The target was the signal recognition particle 9 kDa protein from Entamoeba.

Target sequence: MKVESLAKFREYAEALFRANQNTRYFMKYRDDDLIITLKVTDNVKTYTYDIKDRKEMNAVTELNMKMMSYMSGRTKLE

Starting nanobody, numbered sequentially along the chain: QVQLQESGGGLVQAGGSLRLSCTTSGRTSSIYRLSWFRQAPGEEREFVGAIKSRDGTLYYADSVKGRFTISRDNAKNTFYLQMNSLKTEDTAVYYCAAMVFEPRSGEFDFGYWGQGTQVTVSS

This is the structural model for those sequences.
């Protein structure tokens, strides 16, 4: 599902990470159209967001580090 | 593939200064961005600042603008965080991190972290 804002993407991504430990996050640069796409999936639900404005990159940087913490081997299994 | 090592942490009084170093090794040519993050006890990890590897573009969190400066020495594969006018709220473990770009797939890989270095600012 393509979401309309970075704020909604982050909301869905964090909810998906809370619900499913198989959740994974990706970021890709599409050279053809010069677009960066964010993606989060648990292999059942998938959300994507195409970055619209480079002002978002600070927020994207923060999001990336939080998503990487969730995906690291340091995620608690409680 | 990429290894990161922080150094330079320690105890400093409020208003003081400290310089952190991050030495990179391995496939350092693939590094897209080098970043500093910090984590205070009981807090989430917080972005501090970054340097884009290719052109040296600098990014800073609002909380550190004007007080912290990022620089690098490419000959030593090292980048720095100069921290001035330190406050007690700057107390944290400081991490350096790398974002690596793979051109063939267009994928960014940002699972590369150092071990962290403790910075403690006393009042």
């Amino acid at each position: 599902m393509k979401v309309e804002s970075l704020a909604k993407f982050r909301e869905y991504a964090e909810a998906l990470f809370r619900a499913n430990q198989n959740t994974r996050y990706f970021m890709k640069y599409r050279d053809d159209d010069l677009i960066i796409t964010l993606k989060v999936t648990d292999n059942v639900k998938t959300y994507t967001y195409d970055i619209k404005d480079r002002k978002e990159m600070n927020a994207v940087t923060e999001l990336n580090m939080k998503m990487m913490s969730y995906m690291s081997g340091r995620t608690k299994l409680e | 593939q990429v290894q990161l090592q922080e150094s330079g942490g320690g105890l400093v009084q409020a208003g003081g200064s400290l310089r952190l170093s991050c030495t990179t090794s391995g496939r350092t040519s693939s590094i897209y961005r080098l970043s500093w993050f910090r984590q205070a006890p009981g807090e989430e990890r917080e972005f501090v600042g970054a340097i884009k590897s290719r052109d040296g573009t600098l990014y800073y969190a609002d909380s550190v603008k004007g007080r912290f400066t990022i620089s690098r020495d490419n000959a030593k594969n090292t980048f720095y965080l100069q921290m001035n006018s330190l406050k007690t709220e700057d107390t944290a473990v400081y991490y350096c991190a790398a974002m690596v770009f793979e051109p063939r797939s267009g994928e960014f890989d940002f699972g590369y972290w150092g071990q962290g270095t403790q910075v403690t600012v006393s009042s």

All structures and binding effects described here came from computation rather than measurement.

The first design made the edit Phe108Trp in the binder's CDR3, and predicted binding was weaker than for the starting nanobody, which remained the reference. Phe108 had rested against target Met27 and shared a backbone hydrogen bond with it. With tryptophan, the binder could not be placed reliably. The larger ring may have fitted poorly where the loop paired with a target strand.

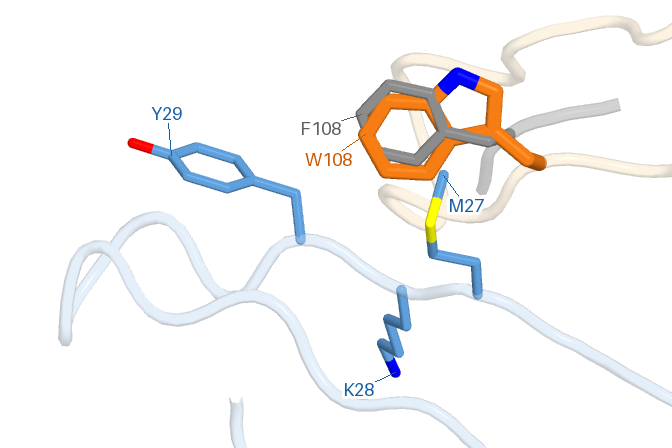
Phe108Trp beside target Met27, Lys28 and Tyr29, with the old side chain gray, the new one orange and target residues blue. Dashes in these pictures mark polar contacts in a single prediction; the text goes by what most predictions agree on, which may be fewer bonds.

Combining Tyr59His in CDR2 with Met99Asn in CDR3 improved predicted binding. Met99 had only grazed target Met27 and Asn64, whereas Asn99 lay against Met68 on a target helix. Neither tyrosine nor histidine at position 59 made a consistent contact. The visible change was therefore at position 99, but the two effects could not be separated. Both edits entered the reference.

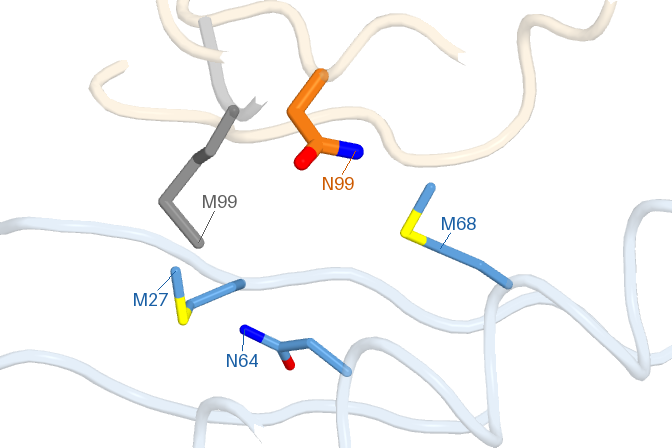
Met99Asn with target Met27, Asn64 and Met68.

Phe110Met, in CDR3, greatly reduced predicted binding. The phenylalanine had bridged Tyr25 and Met27 on the target strand and Asn64 and Met68 on the helix, and the edited binder had no dependable bound arrangement. In this background, the interface seemed to rely on the broad, rigid ring, so Phe110 stayed.

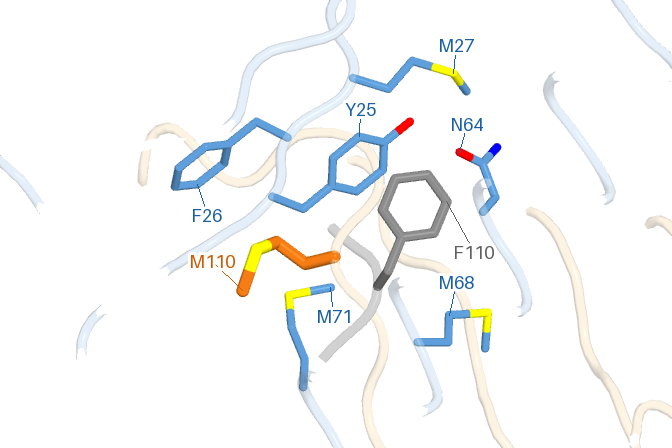
Phe110Met laid onto the earlier design's pose, near target Tyr25, Met27, Asn64 and Met68.

The next design joined Arg33Leu in CDR1 with Asn99Met and Glu107Tyr in CDR3, and its predicted binding was stronger. Arg33 had only brushed target Thr61 and Met65, while Leu33 settled on Met65, a good hydrophobic match. The restored Met99 met target Asn64 in place of Met68. Tyr107 kept the glutamate's contact with target Lys28 and added Phe26, plausibly because a ring can cover both an aromatic neighbor and the carbon chain of a lysine.

Elsewhere, binder Phe37 gained target Ser69 and binder His59 gained Thr61, while binder Phe108 and Phe110 lost their packing against Lys28 and Met27, respectively. No single edit could be credited, and all three were carried forward.

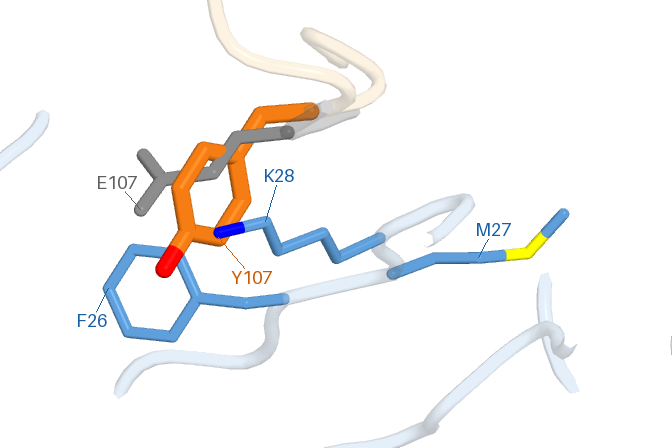
Glu107Tyr with target Phe26, Met27 and Lys28.

Ser35Met in CDR1, together with Gly106Tyr and Tyr107Phe in CDR3, left predicted binding much weaker. In the reference, Ser35 sat just within reach of target Met65 and Met68, Gly106 formed a backbone hydrogen bond with Tyr29, and Tyr107 covered Phe26 and Lys28. The design yielded no trustworthy complex and was dropped. Enlarging two small residues may have crowded the interface, although the loss of the tyrosine hydroxyl could also have mattered.

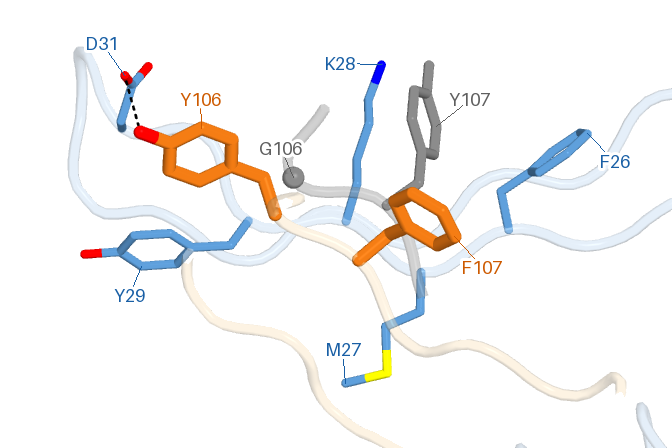
Gly106Tyr and Tyr107Phe near target Phe26, Lys28, Tyr29 and Asp31.

With Phe101Leu in CDR3, predicted binding was reduced. Phe101 had leaned on target Tyr29, but leucine found no lasting contact. Hydrophobic character alone apparently could not replace the reach and flat face of the ring, and phenylalanine was retained.

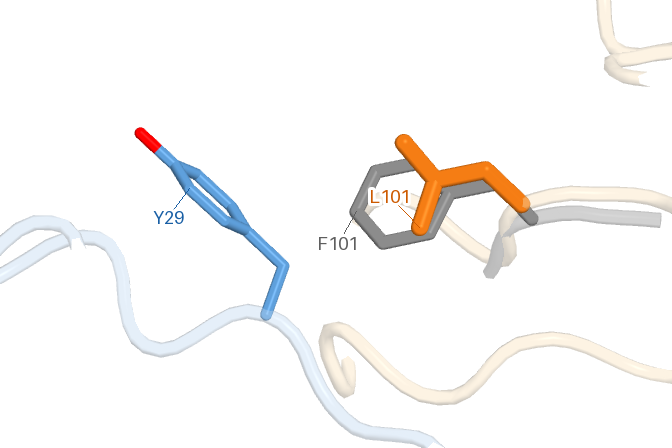
Phe101Leu beside target Tyr29.

Phe110Pro weakened predicted binding. Proline preserved the contacts with target Met68 and Met71 but lost Tyr25, probably because it was too compact to span helix and strand. Binder Ala50 and His59 picked up target Met65 as Leu33 lost it, and binder Lys52 gained Thr61. These shifts evidently did not compensate, and the reference stood.

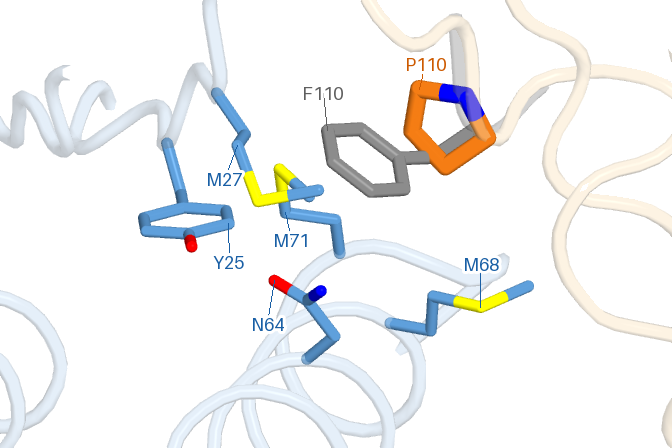
Phe110Pro among target Tyr25, Met68 and Met71.

For Phe108Met, predicted binding was far weaker. No reliable complex emerged to show whether the packing and backbone hydrogen bond with target Met27 survived. Since both flexible methionine and bulky tryptophan had fared worse, this site seemed to prefer the particular size and shape of phenylalanine, which was kept.

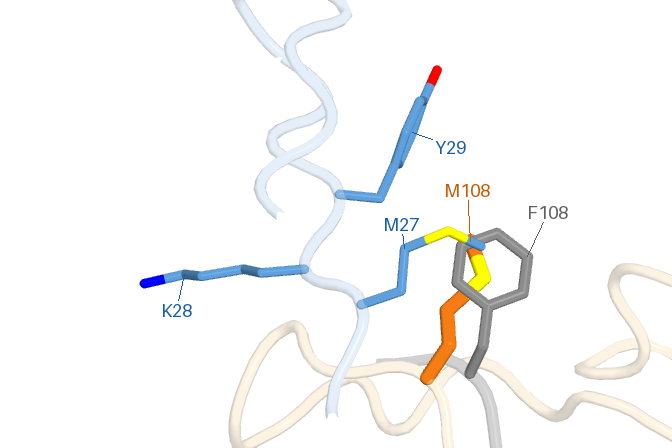
Phe108Met with target Met27, Lys28 and Tyr29.

Phe110Met was then tried in the current reference, where it improved predicted binding and was adopted. Methionine held target Tyr25 and Met68 but lacked the ring's contact with Met71, so the contacts alone did not explain the gain. The same edit had been very costly before Leu33, Met99 and Tyr107 were in place together. Those residues may have supported the interface enough for it to accept a flexible side chain. An edit's effect can thus reverse when its surroundings change.

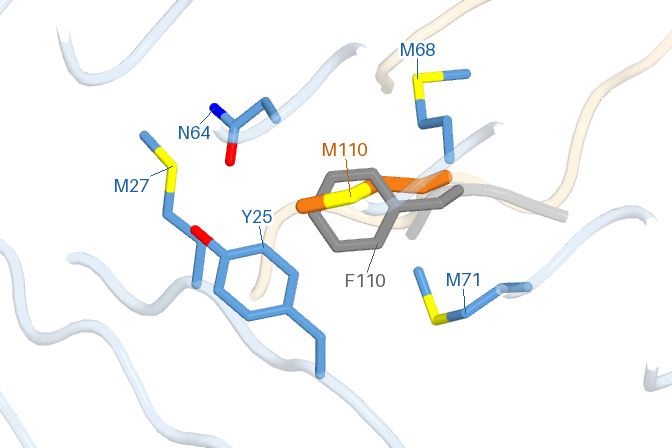
Phe110Met among target Tyr25, Met68 and Met71.

A design carrying Tyr32Phe in CDR1 with Tyr107His and Met110Asp showed sharply reduced predicted binding and was discarded. Tyr32 had lightly touched target Met57, Tyr107 had covered Phe26 and Lys28, and Met110 had met Tyr25 and Met68. Afterward, the binder's placement was uncertain. Burying a charged aspartate among hydrophobic residues was a likely penalty, though it was not tested alone.

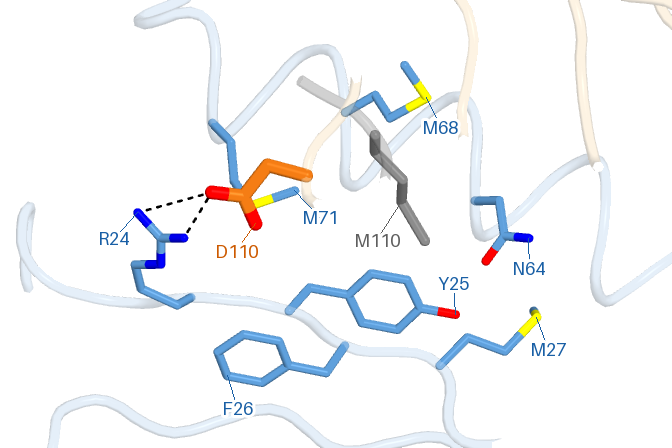
Met110Asp near target Tyr25, Met27, Met68 and Met71.

Lys52Leu, in CDR2, gave stronger predicted binding and became part of the reference. Lysine had skimmed target Met57 and Thr61, and leucine only skimmed Thr61, so no new contact accounted for the result. Removing a flexible, charged side chain from the rim may have lowered the cost of shedding water there.

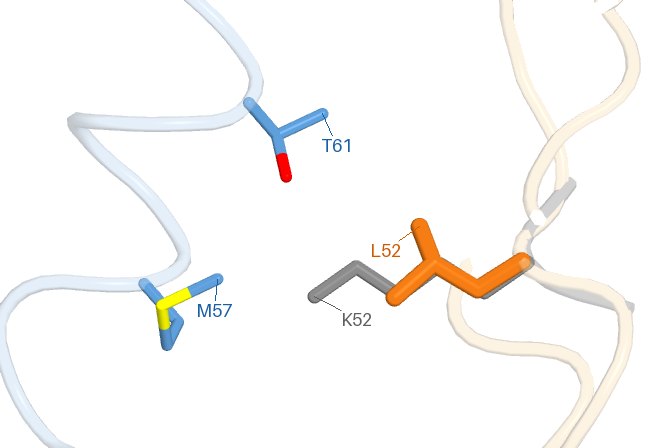
Lys52Leu beside target Met57 and Thr61.

After Tyr107Gly, predicted binding was greatly reduced. The edit removed the side chain lying across target Phe26 and Lys28, and no credible bound structure remained. Glycine may also have loosened the backbone between binder residues 106 and 108, both of which had hydrogen-bonded to the target strand. Tyr107 stayed.

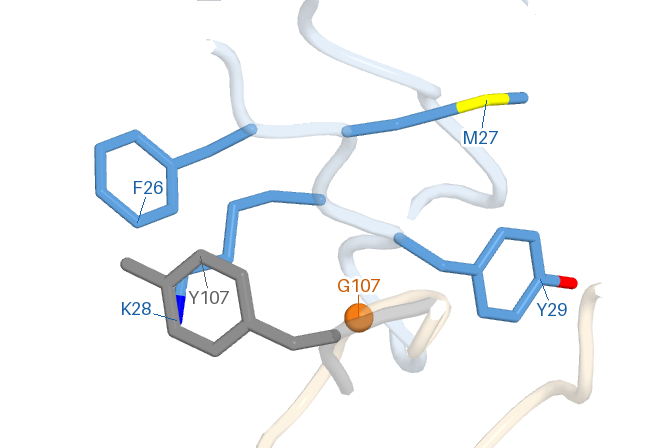
Tyr107Gly with target Phe26, Met27, Lys28 and Tyr29.

Met110Val made predicted binding much weaker and was not kept. In the current reference, Met110 reached target Tyr25, Met68 and Met71. Valine retained the two methionines but lost Tyr25, while binder Met99 gained target Met27. A short, branched side chain seemed unable to reach across to the tyrosine, despite being hydrophobic.

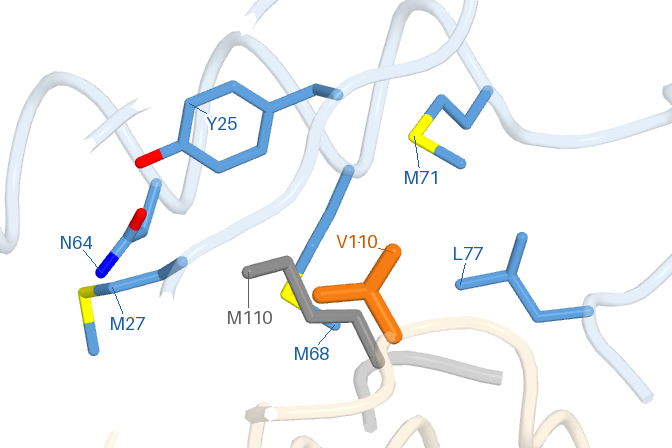
Met110Val near target Tyr25, Met68, Met71 and Leu77.

At the same position, Met110Pro reduced predicted binding by a wide margin. Target Tyr25 was again lost while Met68 and Met71 remained in contact, and binder Met99 traded target Met68 for Met27. The repeated pattern suggested that reaching Tyr25 was an important part of this residue's role. Methionine remained in the reference.

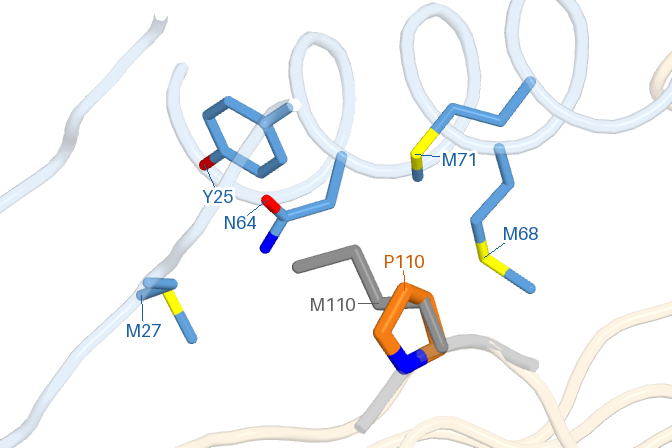
Met110Pro among target Tyr25, Met68 and Met71.

The Met99Ser design had far weaker predicted binding and was set aside. Met99 had lain along target Asn64 and Met68, and with serine the complex could not be modelled with confidence. Asparagine had been accommodated here in an earlier background, so polarity alone was an unlikely explanation. Serine may simply have been too short to fill the space against the helix.

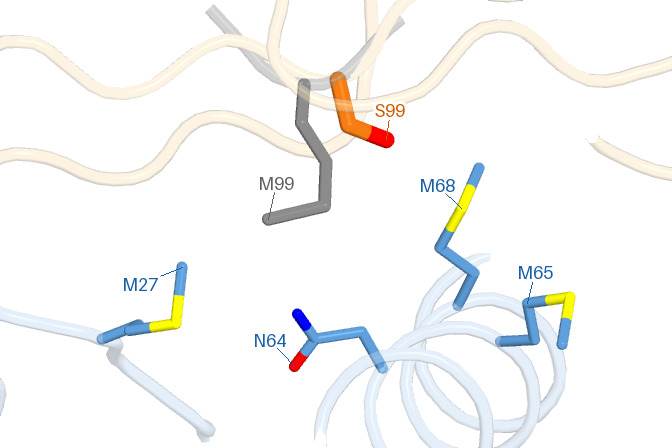
Met99Ser with target Met27, Asn64, Met65 and Met68.

Pairing Ser105Arg with Gly106Val in CDR3 weakened predicted binding substantially. Ser105 had made glancing contact with target Lys28, whereas arginine found no stable partner. Val106 kept the backbone hydrogen bond to target Tyr29 and added packing against it, while target Met65 passed from binder Leu33 to His59. Valine may have strained a loop shape that suited glycine, but its effect was not isolated. Despite the added contact, neither edit was kept.

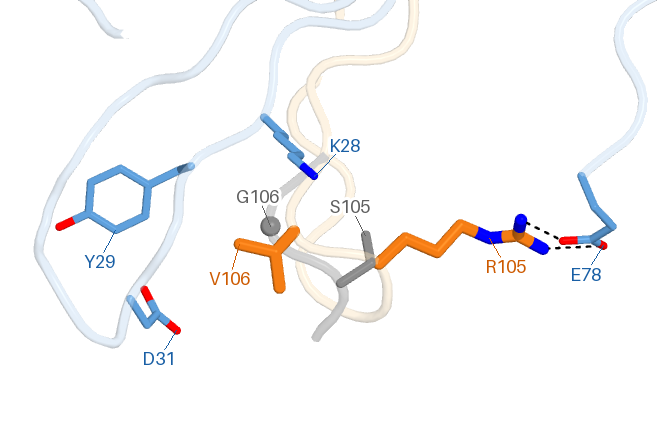
Gly106Val and Ser105Arg near target Lys28, Tyr29, Asp31 and Glu78.

Tyr107Arg reduced predicted binding. Arginine still touched target Phe26 and Lys28, so the difference did not lie in which residues were contacted. Its positive charge may have been unfavorable beside the lysine, and it lacked tyrosine's aromatic ring. The reference kept Tyr107.

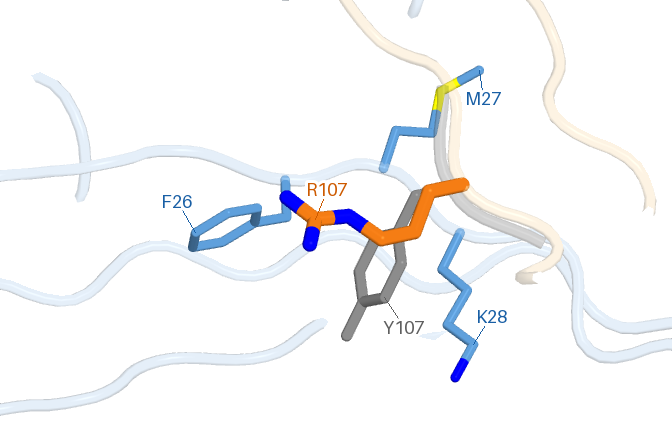
Tyr107Arg with target Phe26, Met27 and Lys28.

With Ser105Met, predicted binding was weaker, and serine was retained. The faint contact with target Lys28 disappeared and methionine made no regular contact of its own. So small a change explained little, though a long hydrophobic side chain without a partner may have suited the loop less than a small polar one.

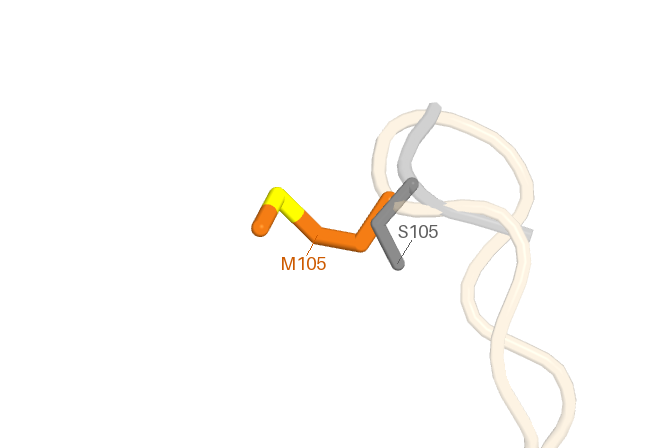
Ser105Met, with no target residue close enough to be drawn.

The CDR1 edit Tyr32Met greatly reduced predicted binding and was rejected. Tyrosine had only brushed target Met27 and Met57, and methionine held no steady contact. Other positions changed more: binder Leu33 lost target Met65, His59 exchanged target Asn58 for Met65, and Met99 lost target Asn64. The ring may therefore have helped position the binding loops while contributing little contact itself.

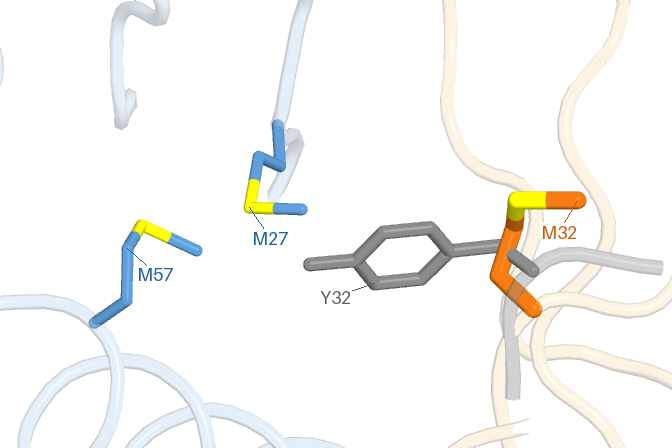
Tyr32Met beside target Met27 and Met57.

The best design overall was the reference established by Lys52Leu. It carried Arg33Leu, Lys52Leu, Tyr59His, Glu107Tyr and Phe110Met, with position 99 returned to methionine. Its predicted binding was much stronger than that of the starting nanobody, and its interface was modelled with confidence.

Final sequence: QVQLQESGGGLVQAGGSLRLSCTTSGRTSSIYLLSWFRQAPGEEREFVGAILSRDGTLHYADSVKGRFTISRDNAKNTFYLQMNSLKTEDTAVYYCAAMVFEPRSGYFDMGYWGQGTQVTVSS

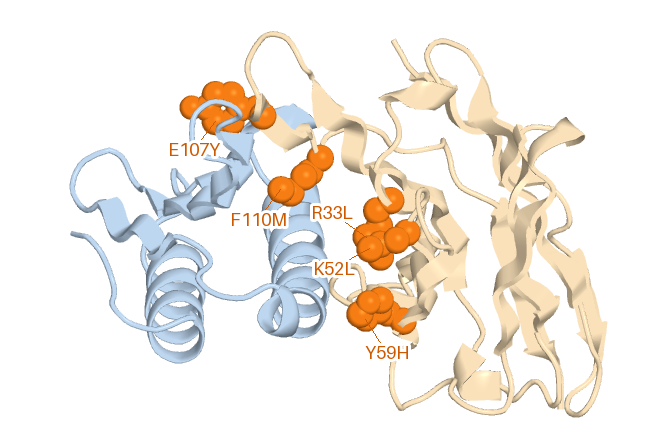
The final complex, with the target pale blue, the binder pale orange and side chains that differ from the start as orange spheres.

Taken together, the predictions favored a binder that paired CDR3 with the target strand and covered the neighboring methionine-rich helix with mostly hydrophobic side chains. Along the strand, binder Gly106 and Phe108 supplied backbone hydrogen bonds to target Tyr29 and Met27. Aromatic side chains were preferred there, with Phe101 against target Tyr29, Tyr107 across Phe26 and Lys28, and Phe108 against Met27 and Lys28. Position 110 needed a hydrophobic residue long enough to join target Tyr25 to Met68, and methionine surpassed phenylalanine only in the later background.

Along the helix, the favored binder placed Met99 against target Asn64 and Met68, Leu33 against Met65, and His59 against Asn58 and Thr61, with leucine preferred to lysine at nearby position 52. Its framework residues Phe37, Arg45, Phe47 and Trp113, which were never edited, completed the surface over target Met65, Met68, Ser69 and Ser72. The predictions argued against very short side chains at binder positions 99, 107 and 110, arginine at 107, long side chains at 105, and the tested replacements for the rings at 32, 101 and 108. Bulk at 35 or 106 and negative charge at 110 also looked unfavorable, though only in combination with other edits.